# Redesigning a minibinder for the MAM domain of phosphatase mu

The target is the MAM domain of human receptor-type tyrosine-protein phosphatase mu.

Target sequence: TFSGGCLFDEPYSTCGYSQSEGDDFNWEQVNTLTKPTSDPWMPSGSFMLVNASGRPEGQRAHLLLPQLKENDTHCIDFHYFVSSKSNSPPGLLNVYVKVNNGPLGNPIWNISGDPTRTWNRAELAISTFWPNFYQVIFEVITSGHQGYLAIDEVKVLGHPCTR

Starting binder: PSLYKYIADDFERGVSFEEIQEQFRAFIAQRRAQGYSKEDIKFIFNQSLNRMRLDRGREDPEILRKIEEIFAFALEEVDQ

Predicted complex (target, then binder):
Amino acid sequence: TFSGGCLFDEPYSTCGYSQSEGDDFNWEQVNTLTKPTSDPWMPSGSFMLVNASGRPEGQRAHLLLPQLKENDTHCIDFHYFVSSKSNSPPGLLNVYVKVNNGPLGNPIWNISGDPTRTWNRAELAISTFWPNFYQVIFEVITSGHQGYLAIDEVKVLGHPCTR
Amino acid sequence: PSLYKYIADDFERGVSFEEIQEQFRAFIAQRRAQGYSKEDIKFIFNQSLNRMRLDRGREDPEILRKIEEIFAFALEEVDQ
Repeated sequence: TFSGGCLFDEPYSTCGYSQSEGDDFNWEQVNTLTKPTSDPWMPSGSFMLVNASGRPEGQRAHLLLPQLKENDTHCIDFHYFVSSKSNSPPGLLNVYVKVNNGPLGNPIWNISGDPTRTWNRAELAISTFWPNFYQVIFEVITSGHQGYLAIDEVKVLGHPCTR
Repeated sequence: PSLYKYIADDFERGVSFEEIQEQFRAFIAQRRAQGYSKEDIKFIFNQSLNRMRLDRGREDPEILRKIEEIFAFALEEVDQ
């Protein structure tokens, strides 16, 4: 069975995930069930979080999945959450696929960070060809507004997305 | 993962419905003591139910029914 997903109920590094040294700040791993918070704008559960509050516009954080083989993945499925008490987008959420050691390129998927204060699901089809390796990268770019962005339940599926 | 997944795991391990009810009572009391409003606590529970529905049939139907039932209890309990 091909691995590349993460439920974030154990440290993200045990899933083979890592963070970039070349960006501006890091994602935080949070468990609000075992370490309660009084902040109603935080999501509930165990997940990867960006706290955009207090950060200037244009700051970037990258979460890197382990390197994947082109023949093992057809769909990346994940949940995301965005909130802001000011009702302004706290940042952008982008997904990139880096092929071998090539450039990052344009994101294959992105959202403007509309702070709905709900979890949403995304399914991303990965177009692959032999003999490449690739790496999925989650990026947040802060907007200068306060708020939170989170991802959770990342799944790497060896079949086409259901939609 | 979401709160509902931990509850599902408990049911699979044979934790009783009554035992989980008590855990929810304790959870609610703890959050209220920390300053959470009733609305905030309901948000946590409804968020978890929403997550369960996004996951589309990953769990045993019997377990899903129990989860729906326990969250209905929890939402009522918040209003006590």

All structures and binding outcomes here are computed predictions, not laboratory measurements.

## Step 1: Pro1→Arg, Arg31→Tyr, Gln34→Ile

True or false: with these changes, the binder would outperform the starting design, our first incumbent?

Result: False, it is predicted to underperform. Arg1 forms a salt bridge with target Asp9 but gives up proline's packing against target Leu7 and Ser46. On helix 2, Tyr31 and Ile34 preserve their predecessors' contacts. The lost packing may outweigh the new charge pair.

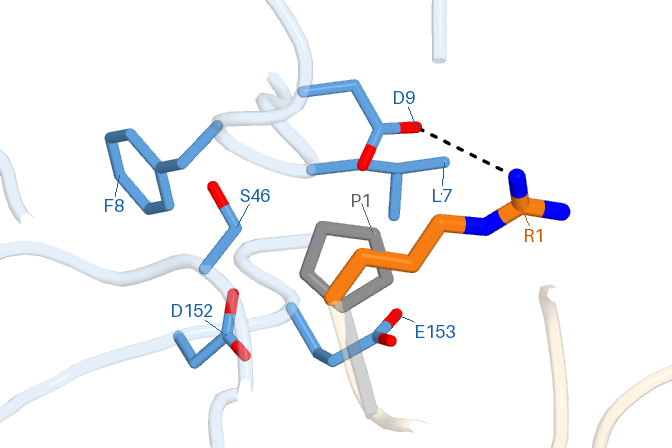
Pro1→Arg near target Leu7, Asp9 and Ser46, with the old side chain gray, the new one orange and target residues blue. These views use one predicted model apiece and draw its polar contacts as dashes; the text follows the consensus of the predictions, so the two can differ.

## Step 2: Phe43→Tyr, Gln47→Ser, Leu54→Asp

Are these helix 3 changes neutral for binding?

Result: No, they are predicted to be detrimental. Tyr43 adds a hydrogen bond to the backbone of target Arg117 but leaves target Phe81. The short Ser47 loses glutamine's hydrogen bonds to target Ser44 and Trp119, and Asp54 lacks leucine's packing against target Trp119 and Asn120. Thinner coverage of that tryptophan is a plausible cost.

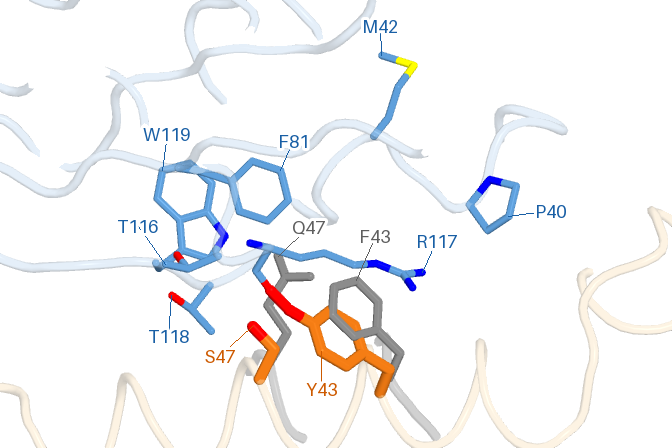
Phe43→Tyr and Gln47→Ser with target Phe81, Arg117 and Trp119.

## Step 3: Tyr6→Gln, Arg51→Tyr, Leu54→Asp

Do these changes weaken the interaction?

Result: Yes, the predicted interaction weakens greatly. No reliable pose emerges, so only the old contacts offer clues. Binder Tyr6 rests on target Leu33, while binder Arg51 forms salt bridges with target Asp152 and Glu153. Replacing both may loosen separate parts of the interface at once.

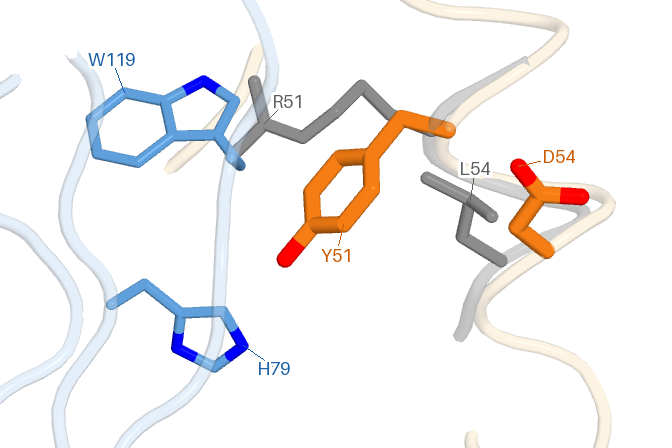
Arg51→Tyr and Leu54→Asp with target His79 and Trp119, the old binder overlaid on the new pose.

## Step 4: Ser2→Ala, Lys66→Leu

Would you say this pair raises binding?

Result: It doesn't; it lowers predicted binding. Binder residue 2 only grazes target Asp152 and Glu153 in either form, and residue 66, on helix 4, makes no lasting contact. Binder Arg51 loses its hydrogen bond to target His79, but the changed residues' own contacts don't explain the drop.

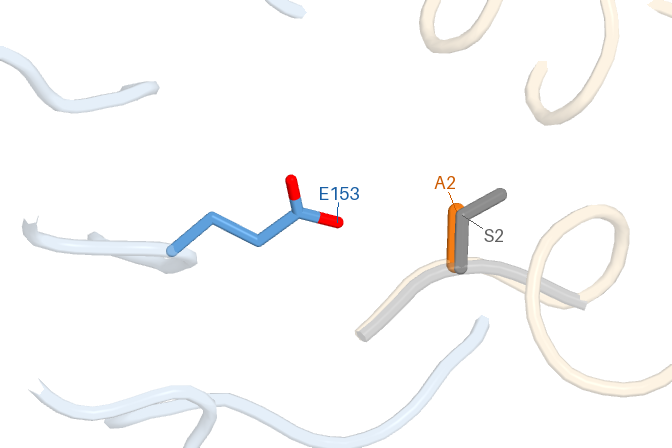
Ser2→Ala beside target Glu153.

## Step 5: Gln47→His, Leu54→Gln, Arg58→Glu

Would this combination count as affinity-maturing?

Result: No, it sharply erodes predicted affinity. Glu58 could in principle relieve repulsion between binder Arg58 and target Lys155, but the complex cannot be modelled with confidence. Losing binder Gln47 and Leu54, which both lie against target Trp119, may matter more.

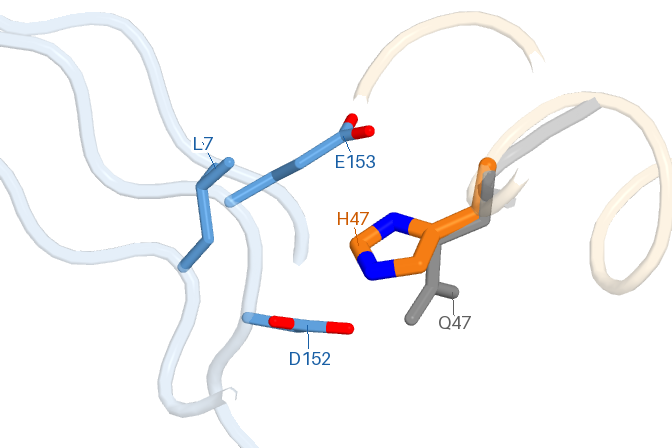
Gln47→His with target Leu7, Asp152 and Glu153, the old binder overlaid on the new pose.

## Step 6: Arg51→Tyr, Leu54→Asp, Arg56→Tyr

What happens to affinity when these changes enter the binder?

Result: Predicted affinity falls. Tyr51 still lies against target His79 and Trp119 and hydrogen-bonds to target Asp152, but a neutral ring cannot reproduce arginine's salt bridges. Asp54 only skims the surface. Tyr56 removes a positive charge near target Arg121, apparently without compensating.

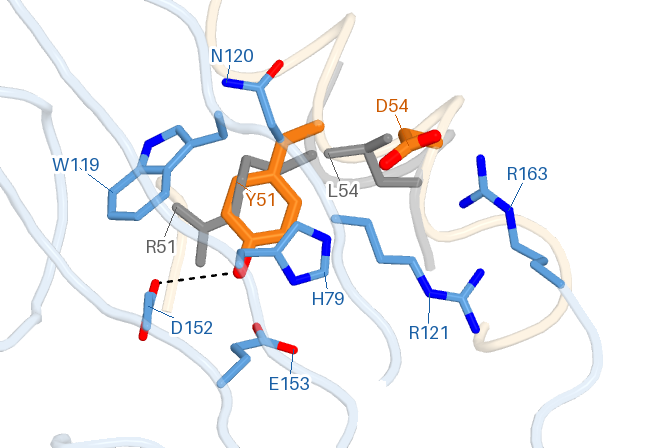
Arg51→Tyr and Leu54→Asp with target His79, Trp119, Arg121 and Asp152.

## Step 7: Ser2→Pro, Arg51→Lys, Leu54→Glu

True or false: this variant would outperform the incumbent?

Result: False, it is predicted to underperform badly, and its placement is uncertain. Lysine keeps the charge at binder position 51 but lacks arginine's flat, hydrogen-bonding head. That could matter, as could a stiffer N-terminus or an acid replacing the hydrophobic Leu54.

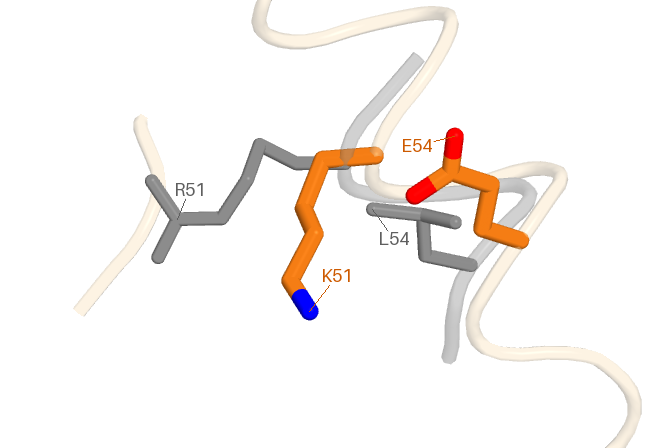
Arg51→Lys and Leu54→Glu, the old binder overlaid on the new pose, with no target residues drawn.

## Step 8: Ser2→Ala, Tyr36→Leu, Lys38→Arg

Is this set neutral as far as binding goes?

Result: No, it is predicted to be beneficial. In the loop before helix 3, Leu36 keeps tyrosine's contact with target Ser38 but drops its packing and hydrogen bond with target Thr37. Ala2 remains marginal, and binder residue 38 has no stable partner before or after. The contacts leave the gain unexplained. All three changes carry forward.

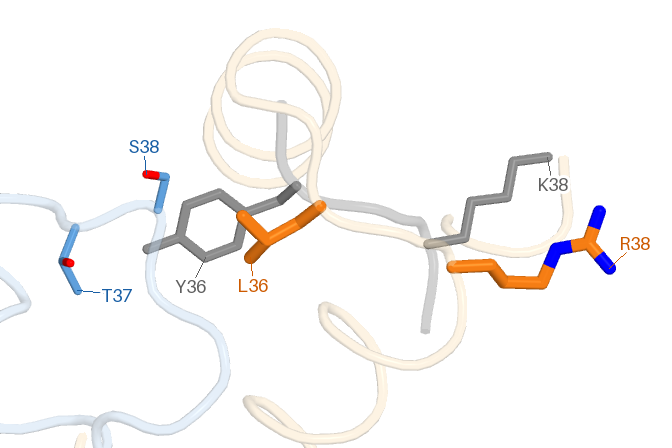
Tyr36→Leu and Lys38→Arg with target Thr37 and Ser38.

## Step 9: Phe43→Tyr, Asp55→Tyr

Do these tyrosines weaken the interaction?

Result: No, the predicted interaction is essentially unaffected. Tyr43 stays against target Arg117 but loses target Phe81. Tyr55 trades aspartate's hydrogen bond to target His79 for packing and a hydrogen bond with target Lys155, and removes a negative charge near target Glu153. Gains and losses may cancel, and the incumbent stays.

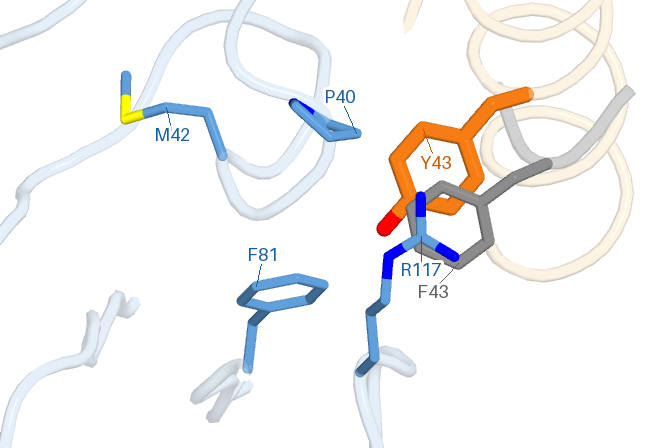
Phe43→Tyr with target Pro40, Met42, Phe81 and Arg117.

## Step 10: Asn46→Asp, Arg56→Ala, Glu76→Arg

Does this trio raise binding?

Result: It does, slightly, in the prediction. None of these positions touches the target consistently, before or after. Ala56 removes a loop charge near target Arg121, perhaps easing repulsion, and binder Asn50 gains a hydrogen bond to the backbone of target Trp119. No single change can be credited, and all three join the incumbent.

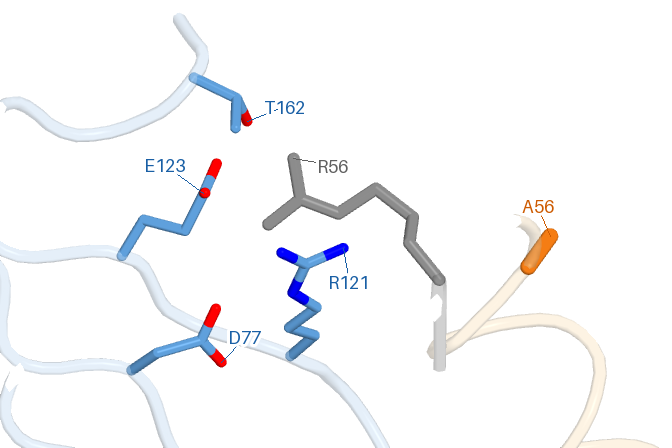
Arg56→Ala with target Asp77, Arg121 and Glu123.

## Step 11: Phe27→Ile, Gln34→Leu

Would these helix 2 changes be considered affinity-maturing?

Result: Yes, they mature predicted affinity. Binder residue 27 has no persistent target contact in either form. Leu34 settles against target Ser38, whereas glutamine met target Pro36, and binder Leu36 now reaches target Pro40. A better fit along this target loop may offset packing lost by binder Phe43 and Gln47. Both changes are kept.

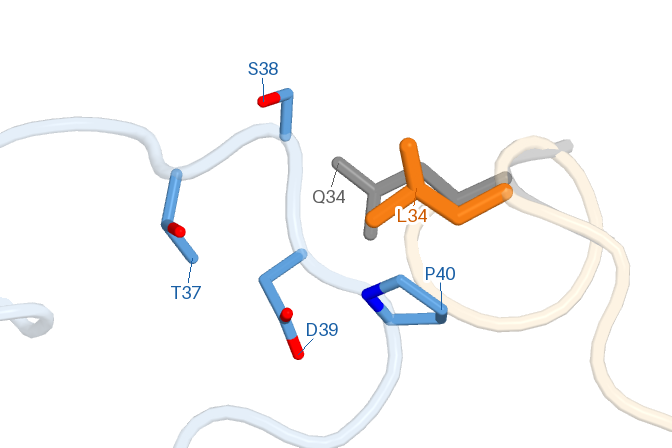
Gln34→Leu with target Ser38 and Pro40, the old binder overlaid on the new pose.

## Step 12: Lys5→Phe, Leu34→Gln, Gln47→Thr

How does affinity respond to these changes?

Result: Predicted affinity falls steeply, with no trustworthy pose. Phenylalanine cannot replace the salt bridge from binder Lys5, on helix 1, to target Glu153, and the leucine resting on target Ser38 is gone. Binder Gln47 has no regular contact in the incumbent, making it a less obvious suspect.

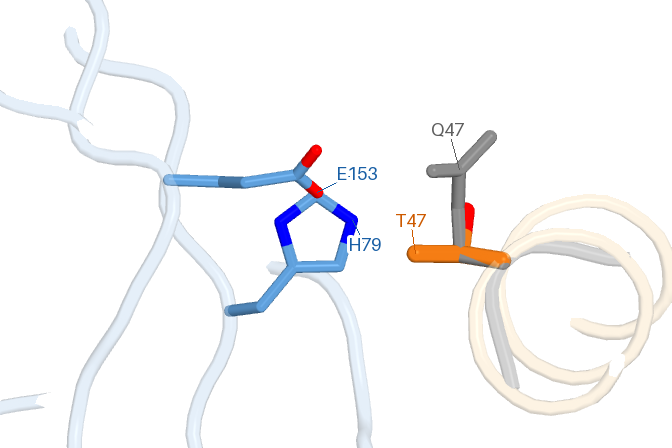
Gln47→Thr with target His79 and Glu153, the old binder overlaid on the new pose.

## Step 13: Pro1→Arg, Tyr6→Phe, Leu36→Tyr

True or false: this variant would bind better than the incumbent?

Result: False, it is expected to bind far worse. Arg1 adds a salt bridge to target Asp9, Phe6 retains contact with target Leu33, and Tyr36 extends from target Pro40 onto Thr37 and Ser38. Binder Leu34 loses target Ser38, but the contacts hardly explain so large a decline. A busier interface need not be a better one.

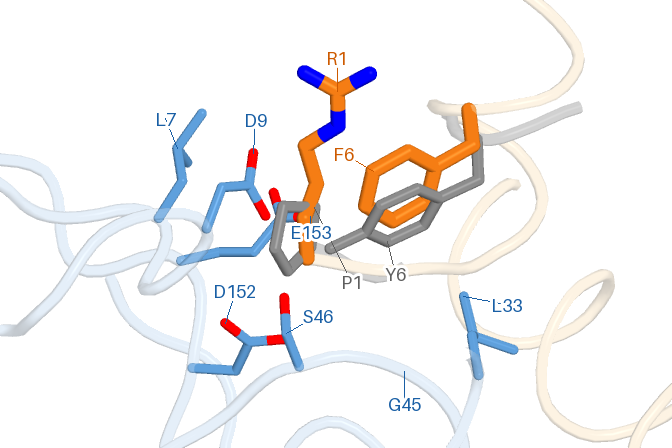
Pro1→Arg and Tyr6→Phe with target Leu7, Asp9, Leu33 and Ser46.

## Step 14: Pro1→His, Arg51→Met, Leu54→Tyr

Is this combination neutral for binding?

Result: No, it is predicted to be strongly detrimental. His1 adds hydrogen bonds around target Asp9, and Tyr54 engages target Arg121, which leucine only brushed. Met51 keeps the packing against target Trp119 but cannot form a salt bridge with target Asp152, suggesting that packing alone is insufficient here. Binder Asp55 also loses its hydrogen bond to target His79.

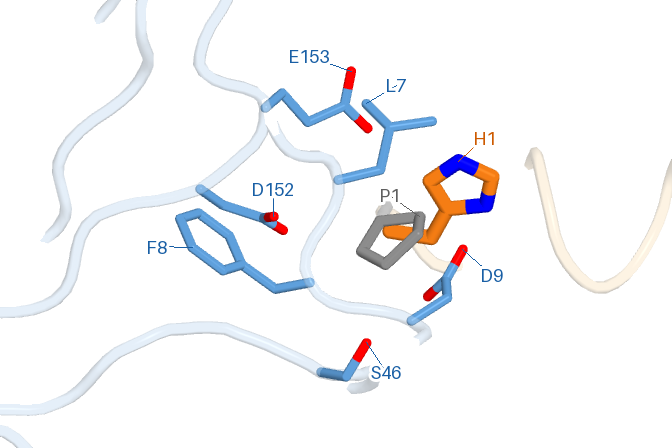
Pro1→His with target Leu7, Asp9, Ser46 and Asp152.

## Step 15: Pro1→Trp, Leu3→Tyr, Phe43→Glu

Does this set weaken the binder's hold on the target?

Result: Yes, the predicted interaction weakens severely, and no dependable pose is found. Larger rings may not fit where binder Pro1 meets target Leu7 and binder Leu3 meets target Leu33. Glu43 might attract target Arg117, but it sacrifices the ring that lay against that residue.

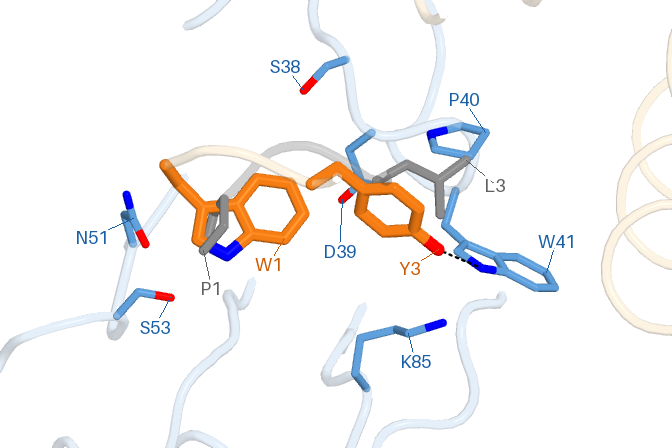
Pro1→Trp and Leu3→Tyr with target Asp39, Pro40 and Trp41, the old binder overlaid on the new pose.

## Step 16: Lys5→Arg, Asp40→Trp

Would you expect this pair to raise binding?

Result: It doesn't; predicted binding is much lower. Unlike aspartate, Trp40 on helix 3 reaches target Thr37, Asp39 and Pro40, but binder Leu34 and Leu36 lose their packing along that loop, perhaps displaced. Arg5, though still positive, fails to keep the salt bridge with target Glu153.

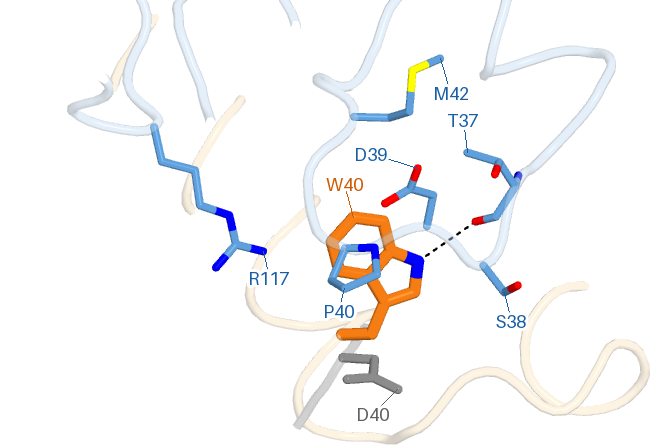
Asp40→Trp with target Thr37, Asp39 and Pro40, the old binder overlaid on the new pose.

## Step 17: Tyr6→His, Arg31→Phe

Would these changes mature affinity?

Result: No, they greatly erode computed affinity. The smaller, more polar His6 scarcely reaches target Leu33, where tyrosine packed. Phe31 replaces an unengaged arginine and merely grazes target Pro36. Reduced hydrophobic contact from helix 1 may contribute.

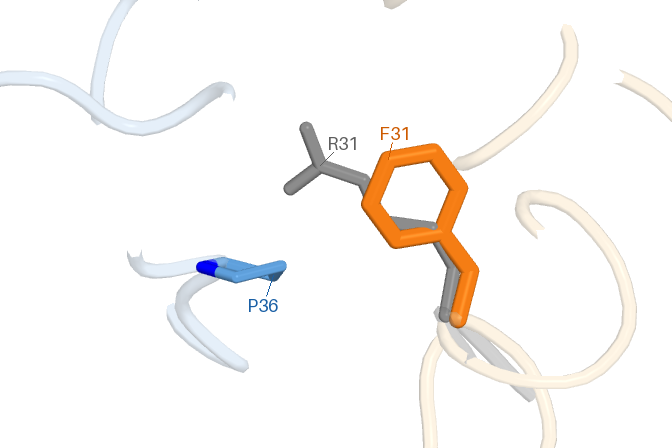
Arg31→Phe with target Pro36, the old binder overlaid on the new pose.

## Step 18: Gln30→His, Arg31→Phe, Ile44→Tyr

What happens to affinity when these rings are introduced?

Result: Modelled affinity falls sharply. The old residues make little or no contact. Now His30 brushes target Leu33, Phe31 meets target Pro36, and Tyr44 lies against target Leu33 and Ser44. The binder shifts, however, and its Lys5 and Tyr6 lose their packing with target Glu153 and Leu33. The added bulk may push helix 1 out of place.

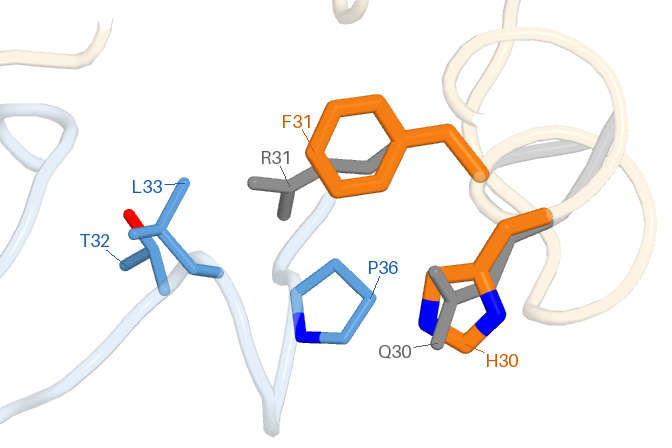
Arg31→Phe and Gln30→His with target Thr32, Leu33 and Pro36, the old binder overlaid on the new pose.

## The final design

The best design is the incumbent from step 11, carrying Ser2→Ala, Phe27→Ile, Gln34→Leu, Tyr36→Leu, Lys38→Arg, Asn46→Asp, Arg56→Ala and Glu76→Arg. It is predicted to bind far better than the start, with a confidently modelled interface.

Final sequence: PALYKYIADDFERGVSFEEIQEQFRAIIAQRRALGLSREDIKFIFDQSLNRMRLDAGREDPEILRKIEEIFAFALREVDQ

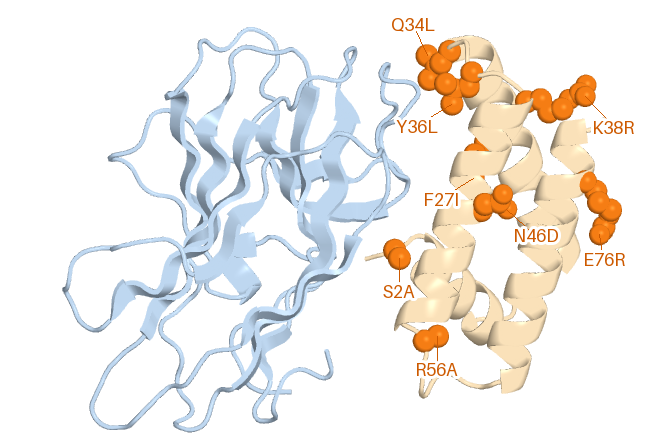
The final complex, with the target pale blue, the binder pale orange and side chains that differ from the start as orange spheres.

## What this target wants

Because every step combines changes, preferences at single positions are inferences. At the binder's N-terminus, the predictions favor compact Pro1 against target Leu7, Asp9 and Ser46, with the hydrophobic side chains of binder Leu3 and Tyr6 covering target Leu33. They favor positive partners for the target's acids: binder Lys5 for target Glu153, and binder Arg51 for target Asp152, where it also lies against target Trp119.

Leucines at binder positions 34 and 36 suit target Ser38 and Pro40, and an aromatic ring at binder position 43 suits target Arg117. Binder Asp55 hydrogen-bonds to target His79, although tyrosines at 43 and 55 together are tolerated. A small neutral residue at binder position 56 may help near target Arg121.

The predictions disfavor every tested combination that replaces binder Pro1, Lys5, Tyr6, Gln47, Arg51 or Leu54, or adds an aromatic ring at position 31, 40 or 44. They favor preserving the salt bridges and N-terminal packing over adding bulky contacts at their expense.